# Fitting a helical minibinder to an HTH crp-type protein

A phenylalanine projects from one of the target's helices, and both helices of the starting binder gather around it. The target is an HTH crp-type domain-containing protein from Alphaproteobacteria. Every structure and outcome here is a computational prediction, with no binding measured.

Target sequence: MDQGVLSSLADRFPFVKAMPVDDFRRFTRVLEFPVLARGQTAYELGDACPNYLMCITGRTRVFKTSDAGREMLLYNVEGGGTCVLTTQCLLSRTNFPAESVAESLTVLAAVPARCFYELMESMPAFREFVIADYTRLLSAMFSFVDALAFQTIEQRLAHRLLAEADAALIVRKTHQQLASEIGSVREIVSRHLGNWGCRGWIETTRGEIRILDRAALASRRPDPA

Starting binder: MTRKERFKAMLEIAEPLLQGADVLIENGGNSPLAIDAKEELERRKAMYEKMVAILEAAEAAAQ

Predicted starting complex, target first:
Amino acid sequence: MDQGVLSSLADRFPFVKAMPVDDFRRFTRVLEFPVLARGQTAYELGDACPNYLMCITGRTRVFKTSDAGREMLLYNVEGGGTCVLTTQCLLSRTNFPAESVAESLTVLAAVPARCFYELMESMPAFREFVIADYTRLLSAMFSFVDALAFQTIEQRLAHRLLAEADAALIVRKTHQQLASEIGSVREIVSRHLGNWGCRGWIETTRGEIRILDRAALASRRPDPA
Amino acid sequence: MTRKERFKAMLEIAEPLLQGADVLIENGGNSPLAIDAKEELERRKAMYEKMVAILEAAEAAAQ
Repeated sequence: MDQGVLSSLADRFPFVKAMPVDDFRRFTRVLEFPVLARGQTAYELGDACPNYLMCITGRTRVFKTSDAGREMLLYNVEGGGTCVLTTQCLLSRTNFPAESVAESLTVLAAVPARCFYELMESMPAFREFVIADYTRLLSAMFSFVDALAFQTIEQRLAHRLLAEADAALIVRKTHQQLASEIGSVREIVSRHLGNWGCRGWIETTRGEIRILDRAALASRRPDPA
Repeated sequence: MTRKERFKAMLEIAEPLLQGADVLIENGGNSPLAIDAKEELERRKAMYEKMVAILEAAEAAAQ
């Protein structure tokens, strides 16, 4: 087992770092470290969920698809996060109720299902983490989805750029990626970004969107529908 | 997705998430966090059910 990946896991998940040494050995001994390539499907609707997954680095996108093929983002999983729907699958012993795709090279720590159930019974640090994490992610996901139900495409795009921007106010996503994440199509996203570029609110270059007027984007208001 | 499709998708997700919360309450010693999260999700589920009913009635009236 690679000490570098274990160090990264402990840095991303404080409960792992805080464990007594015997619990740490017991917990880490059962781990596998799968890697997802960019664009790789992690789960499809109805798939079994054989592992509890903790994201060390990278990013996955979890979404629902309507019968008409239209997508709705539920949440992303990034370093330090878990996928609440795989946790639900394990807790309820049900199948994955959505779809999941890696947006970048993604390194995970996986607890096999049998070990997950044993640890939930026998390791308070793990059980307390799972409870707190599940309840937090549940609330966060539904708050996000409620906002989608009541905001326009323009408002959703502005919110997304502000949420994704790094410290330098740069968003590194394609127009297609943004469209998928906000429940739109590339052409509509490109039109809004073009308009905002003309207004001087953003500047687009290859693969990057730089926010020039944060206040202008932040002034977008929720639309009840 | 349309508004109705979004609410229906959320109902499809809410039920298994409630089942997960039930397991956590049962196995986590009646954790207040899990109980609060379950109650919040039950309220949201009821809201989504009402929204679907409203939207279906509006569609029927427009037919």

That phenylalanine is target F142. The binder has 63 residues, and every target residue discussed is numbered 64 or higher. Each trial mutates the incumbent, the best design so far.

## 1. L33F/L41F

Bottom line on L33F/L41F: predicted binding is unaffected. Both positions lie in binder helix 2. F33 trades target A132 for T135, while F41 keeps leucine's contacts with L138 and F142 and adds M141. The larger side chains seem to rearrange the packing without improving it, and the start remains the incumbent.

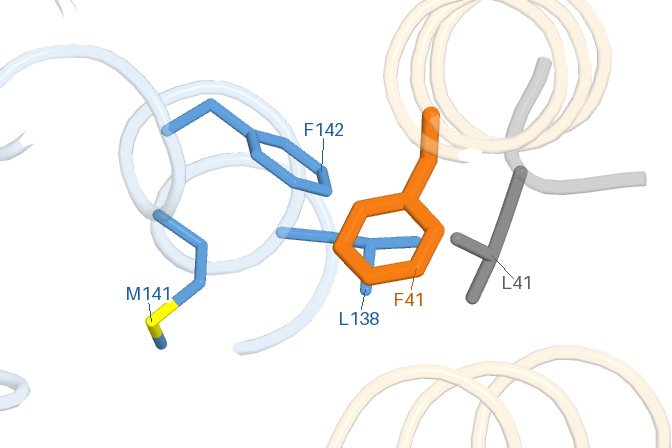
L41F beside target L138, M141 and F142, with the old side chain gray, the new one orange and target residues blue. Throughout, dashed lines are the polar contacts of just the one model drawn; the text follows the consensus of the predictions, so the two can differ.

## 2. F7S/S31F

F7S/S31F is predicted to weaken binding and is set aside. In helix 1, F7 rests against target A149 and F150, whereas serine makes no lasting contact. In the connecting loop, F31 settles onto target I131, which serine only grazes, and nearby binder L33 leaves A132. Either mutation could be responsible.

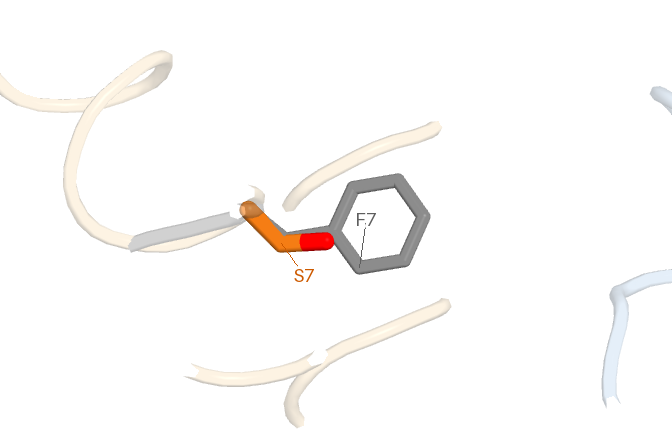
F7S, with the old binder laid onto the new pose and no target residue near enough to draw.

## 3. V23F/L41F

Computed for V23F/L41F: weaker binding, so the incumbent stays. Position 23 in helix 1 still meets target L91, and position 41 still meets L138 and F142, but the binder's N-terminal region loses contacts around K64, T65 and S66. Since L41F is tolerated in trial 1, excess bulk at 23 is a plausible but unproven cause.

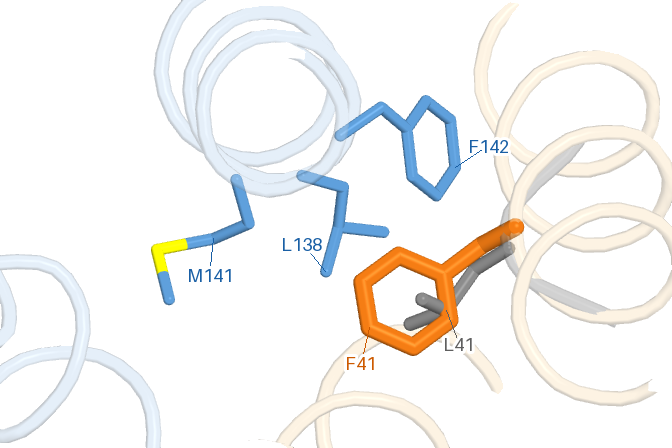
L41F with target L138, M141 and F142, the old binder laid onto the new pose.

## 4. R3K/Y48N

With R3K/Y48N, modelled binding worsens sharply, and the pair is dropped. Y48 in helix 2 lies against target F142 and hydrogen-bonds to D146; the shorter asparagine does neither. In helix 1, R3 has no steady partner, while K3 sits near the similarly charged target R156. Binder E5 also loses its salt bridge to R70. Losing tyrosine's combination of ring and hydroxyl is a likely cost, though the mutations are not separated.

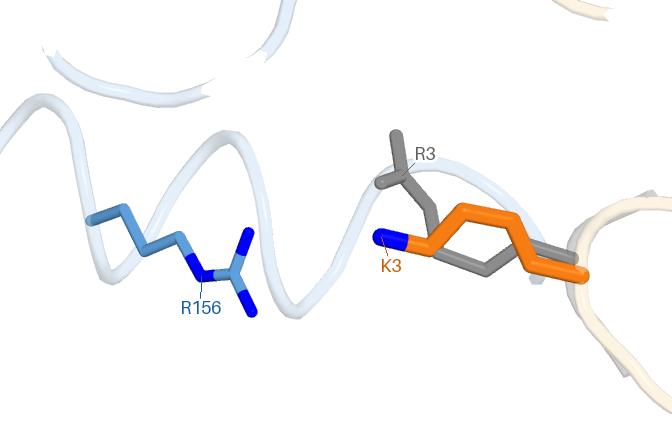
R3K near target R156, with the old binder laid onto the new pose.

## 5. N27M/S31H

Per the model, N27M/S31H probably enhances recognition of the target. Near the end of helix 1, N27 only brushes target R127, whereas methionine reaches M120. In the loop, H31 packs against I131 and hydrogen-bonds to E128. Two marginal positions now engage the target, which may outweigh binder I13 slipping from L85 and P97. Both mutations enter the incumbent.

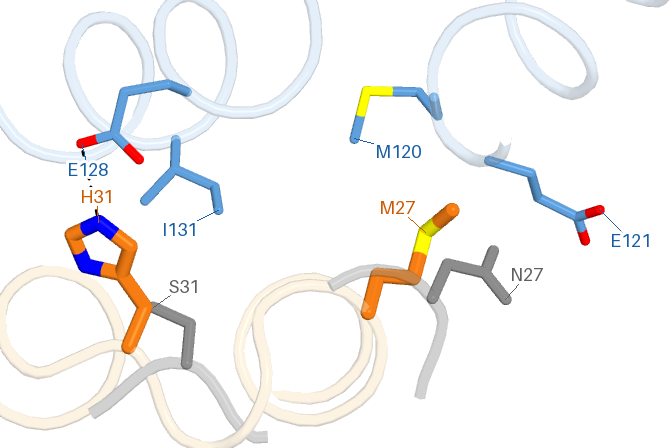
S31H and N27M with target M120, E121, E128 and I131.

## 6. A34H

If A34H is introduced, binding is expected to stay about the same. This helix 2 alanine scarcely reaches target I131 and T135; histidine touches T135 and hydrogen-bonds to it. Binder I13 gains packing, but L33 and A37 lose theirs with A132 and T135. The changes may cancel, and A34 stays.

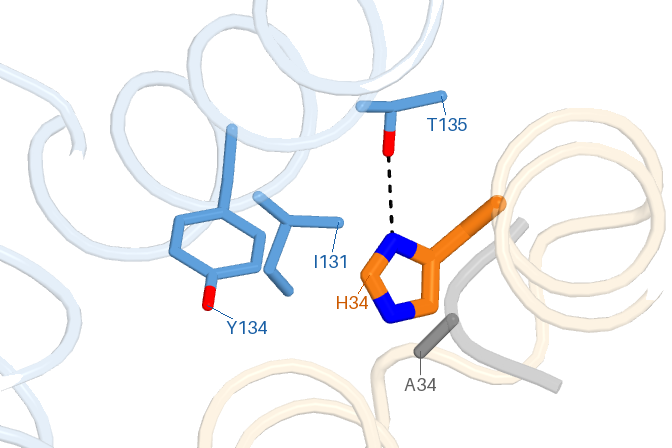
A34H with target I131, Y134 and T135.

## 7. A21L

Bottom line on A21L: improved predicted binding. Alanine in helix 1 only skims target Y134, while leucine extends to both Y134 and L138. No other contacts change, so the gain probably comes from covering hydrophobic surface that a methyl group cannot reach. L21 is carried forward.

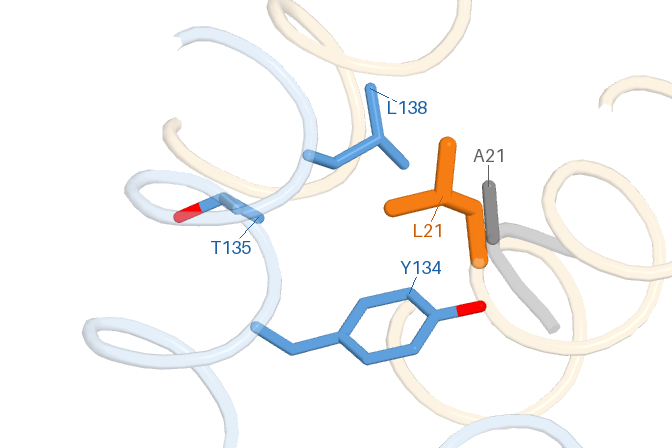
A21L with target Y134, T135 and L138.

## 8. L17G

L17G is predicted to strengthen binding and joins the incumbent. In helix 1, leucine contacts target L85, Q88, Y134, L138 and F142. Glycine surrenders that packing, keeps the backbone hydrogen bond to Y134 and adds one to Q88. Binder I13 also gains a backbone bond to Q88 and reaches F142, while P16 meets T94, although backbone bonds to S92 disappear.

Glycine usually costs both packing and helix stability. Here, removing the side chain may let the helix settle more favorably against Q88.

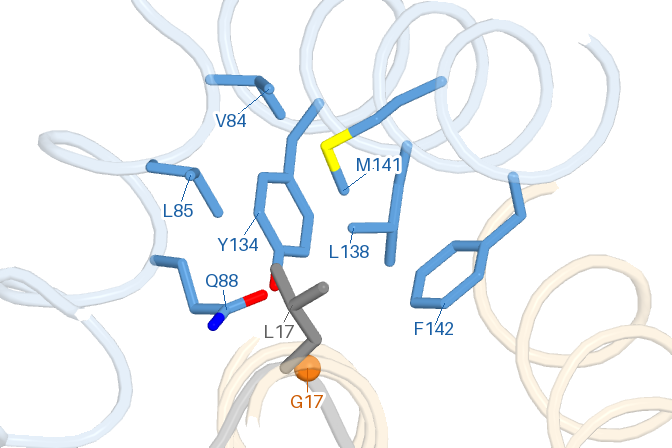
L17G with target residues including L85, Q88, Y134, L138 and F142.

## 9. F7W

Computed for F7W: essentially unaltered binding. Tryptophan lies against target A149 just as phenylalanine does, and neighboring binder R6 picks up V145. The larger ring finds no new partner, which may explain why it adds nothing. F7 stays.

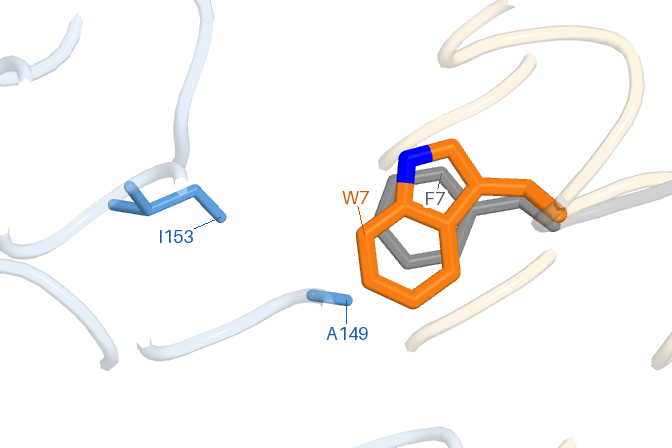
F7W with target A149 and I153.

## 10. Q19V/G20V

With Q19V/G20V, modelled binding holds steady. In helix 1, V19 preserves glutamine's contact with target S92, and V20 nestles among Q88, L91, S92 and Y134, where glycine makes little contact. However, binder G17 loses its bond to Y134, L21 leaves L138 and V23 leaves L91. New packing seems to come at the neighbors' expense, and neither mutation is kept.

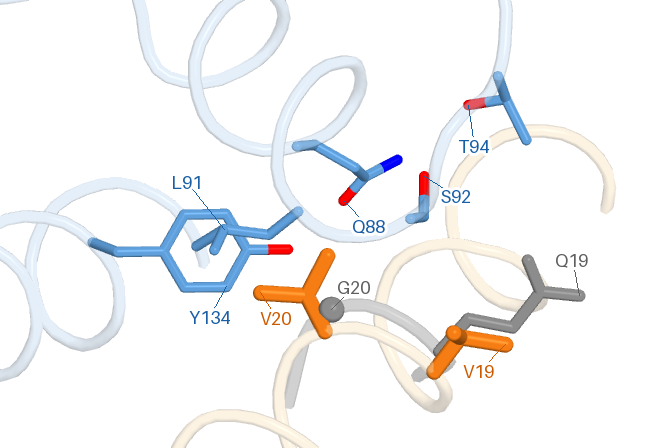
G20V and Q19V with target Q88, L91, S92, T94 and Y134.

## 11. M1F/M27Q

Per the model, M1F/M27Q probably leaves recognition intact. At the binder's N-terminus, phenylalanine retains methionine's contacts with target K64, T65, S66 and M72 and adds R70 and E71. Q27 keeps M120 but loses E121. The effects could be small or could offset each other; the incumbent stands.

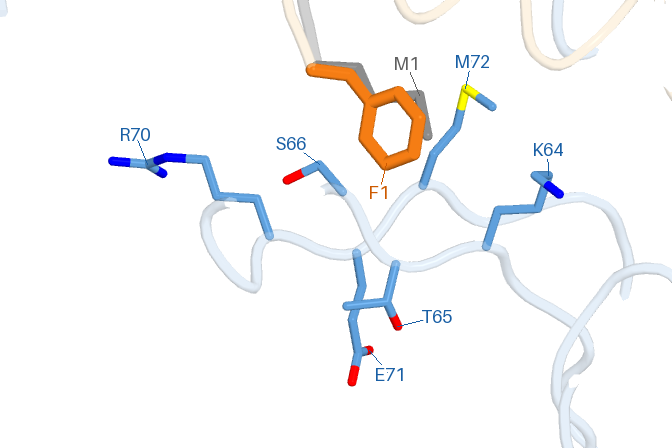
M1F with target K64, T65, S66, R70, E71 and M72.

## 12. G20A

If G20A is introduced, binding is expected to change little. The added methyl group meets target Q88, L91 and Y134, but binder G17 again loses its backbone bond to Y134. Together with trial 10, this suggests that a side chain at 20 exchanges a hydrogen bond for packing. Glycine stays.

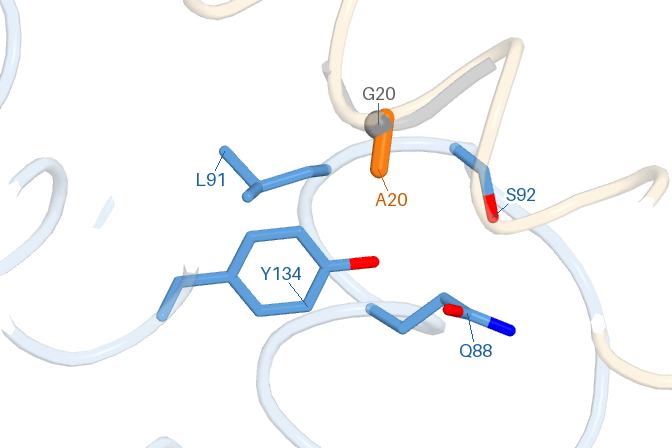
G20A with target Q88, L91, S92 and Y134.

## 13. T2K/K50V

Bottom line on T2K/K50V: predicted binding is unaffected, and neither is retained. Near the N-terminus, T2 grazes target R70, while lysine finds no stable partner. In helix 2, V50 gives up lysine's contact with V185, and binder M47 and M51 leave I188 and S184. These peripheral contacts appear to contribute little.

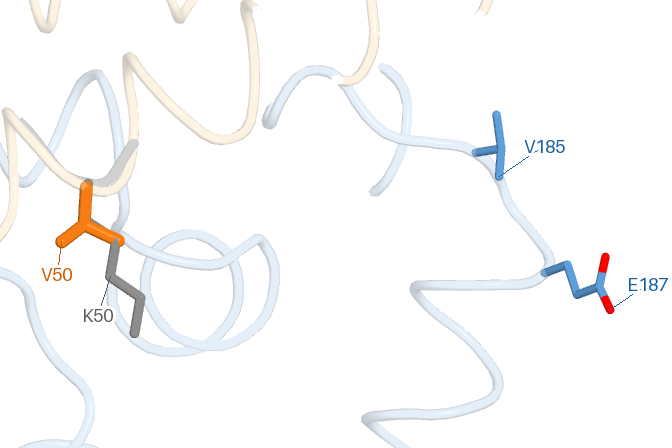
K50V with target V185 and E187.

## 14. A14S

A14S is predicted to leave binding unchanged. Alanine and serine at this helix 1 position both touch target F142, though binder I13 loses L74 in the mutant. Serine is apparently small enough to fit, but its hydroxyl gains no bond to the target. A14 stays.

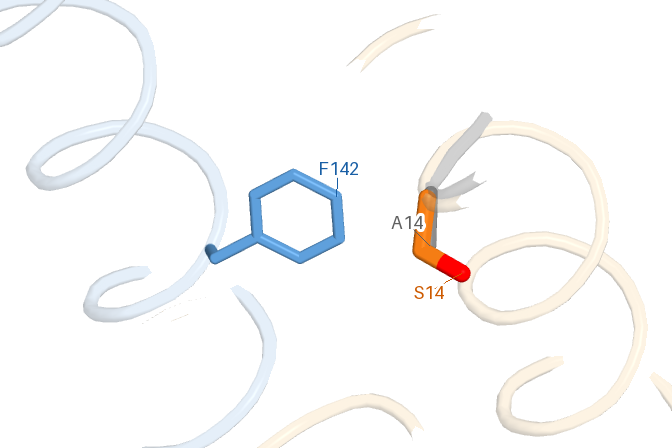
A14S beside target F142.

## 15. F7I/R44H

Computed for F7I/R44H: about the same binding, so the incumbent remains. I7 loses phenylalanine's contact with target A149. In helix 2, H44 still rests on F142, but a hydrogen bond to D146 replaces arginine's salt bridge, and the bond to S143 goes. New contacts from binder R3, M10 and I13 to T152, L74 and L85 may compensate. Since losing contact at position 7 is tolerated here, that loss alone is an uncertain explanation for trial 2.

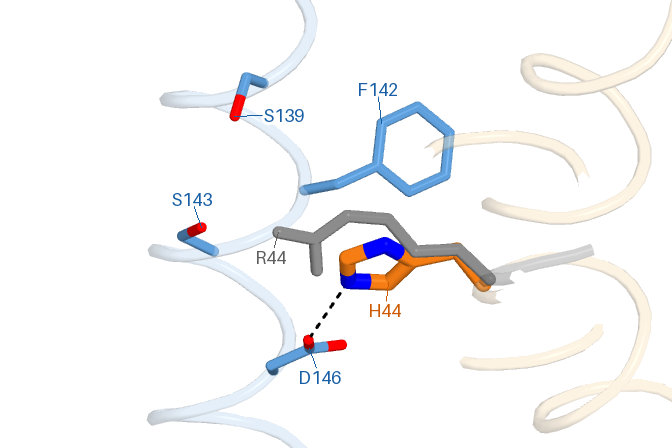
R44H with target S139, F142, S143 and D146.

## The resulting design

The best design overall carries L17G/A21L/N27M/S31H. Its predicted binding is far better than the start's, and its interface is modelled with confidence.

Final binder: MTRKERFKAMLEIAEPGLQGLDVLIEMGGNHPLAIDAKEELERRKAMYEKMVAILEAAEAAAQ

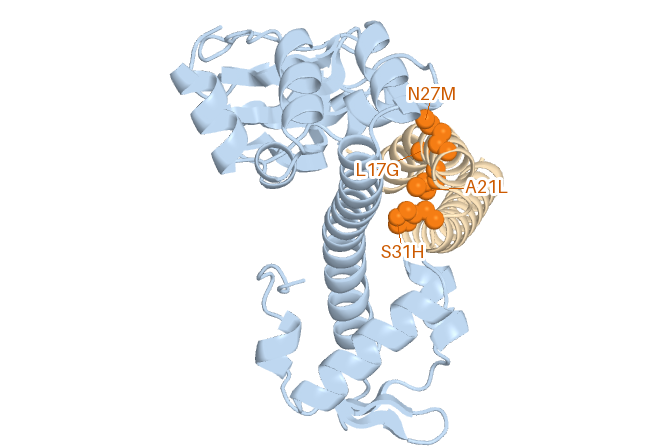
The whole final complex, with the target pale blue, the binder pale orange and side chains that differ from the start as orange spheres.

## What this target wants

The predictions favor hydrophobic coverage of target F142, L138, Y134 and L91. Binder I13, A14, L41, R44 and Y48 surround F142, while L21, V23 and L24 cover the rest. The clearest preferences, each tested alone, are leucine over alanine at 21 and glycine over leucine at 17, where the backbone bonds to Q88 and Y134.

Around that core, the predictions favor side chains that both pack and hydrogen-bond: tyrosine at 48 and arginine or histidine at 44 facing target D146, and histidine at 31 facing E128. The gain from H31 is shared with M27, where a long side chain reaches target M120 and glutamine also appears acceptable.

The combinations to avoid are R3K/Y48N above all, then F7S/S31F and V23F/L41F. Extra bulk at 7, 20 or 34 brings no predicted benefit, so judge each new contact together with whatever its neighbors give up.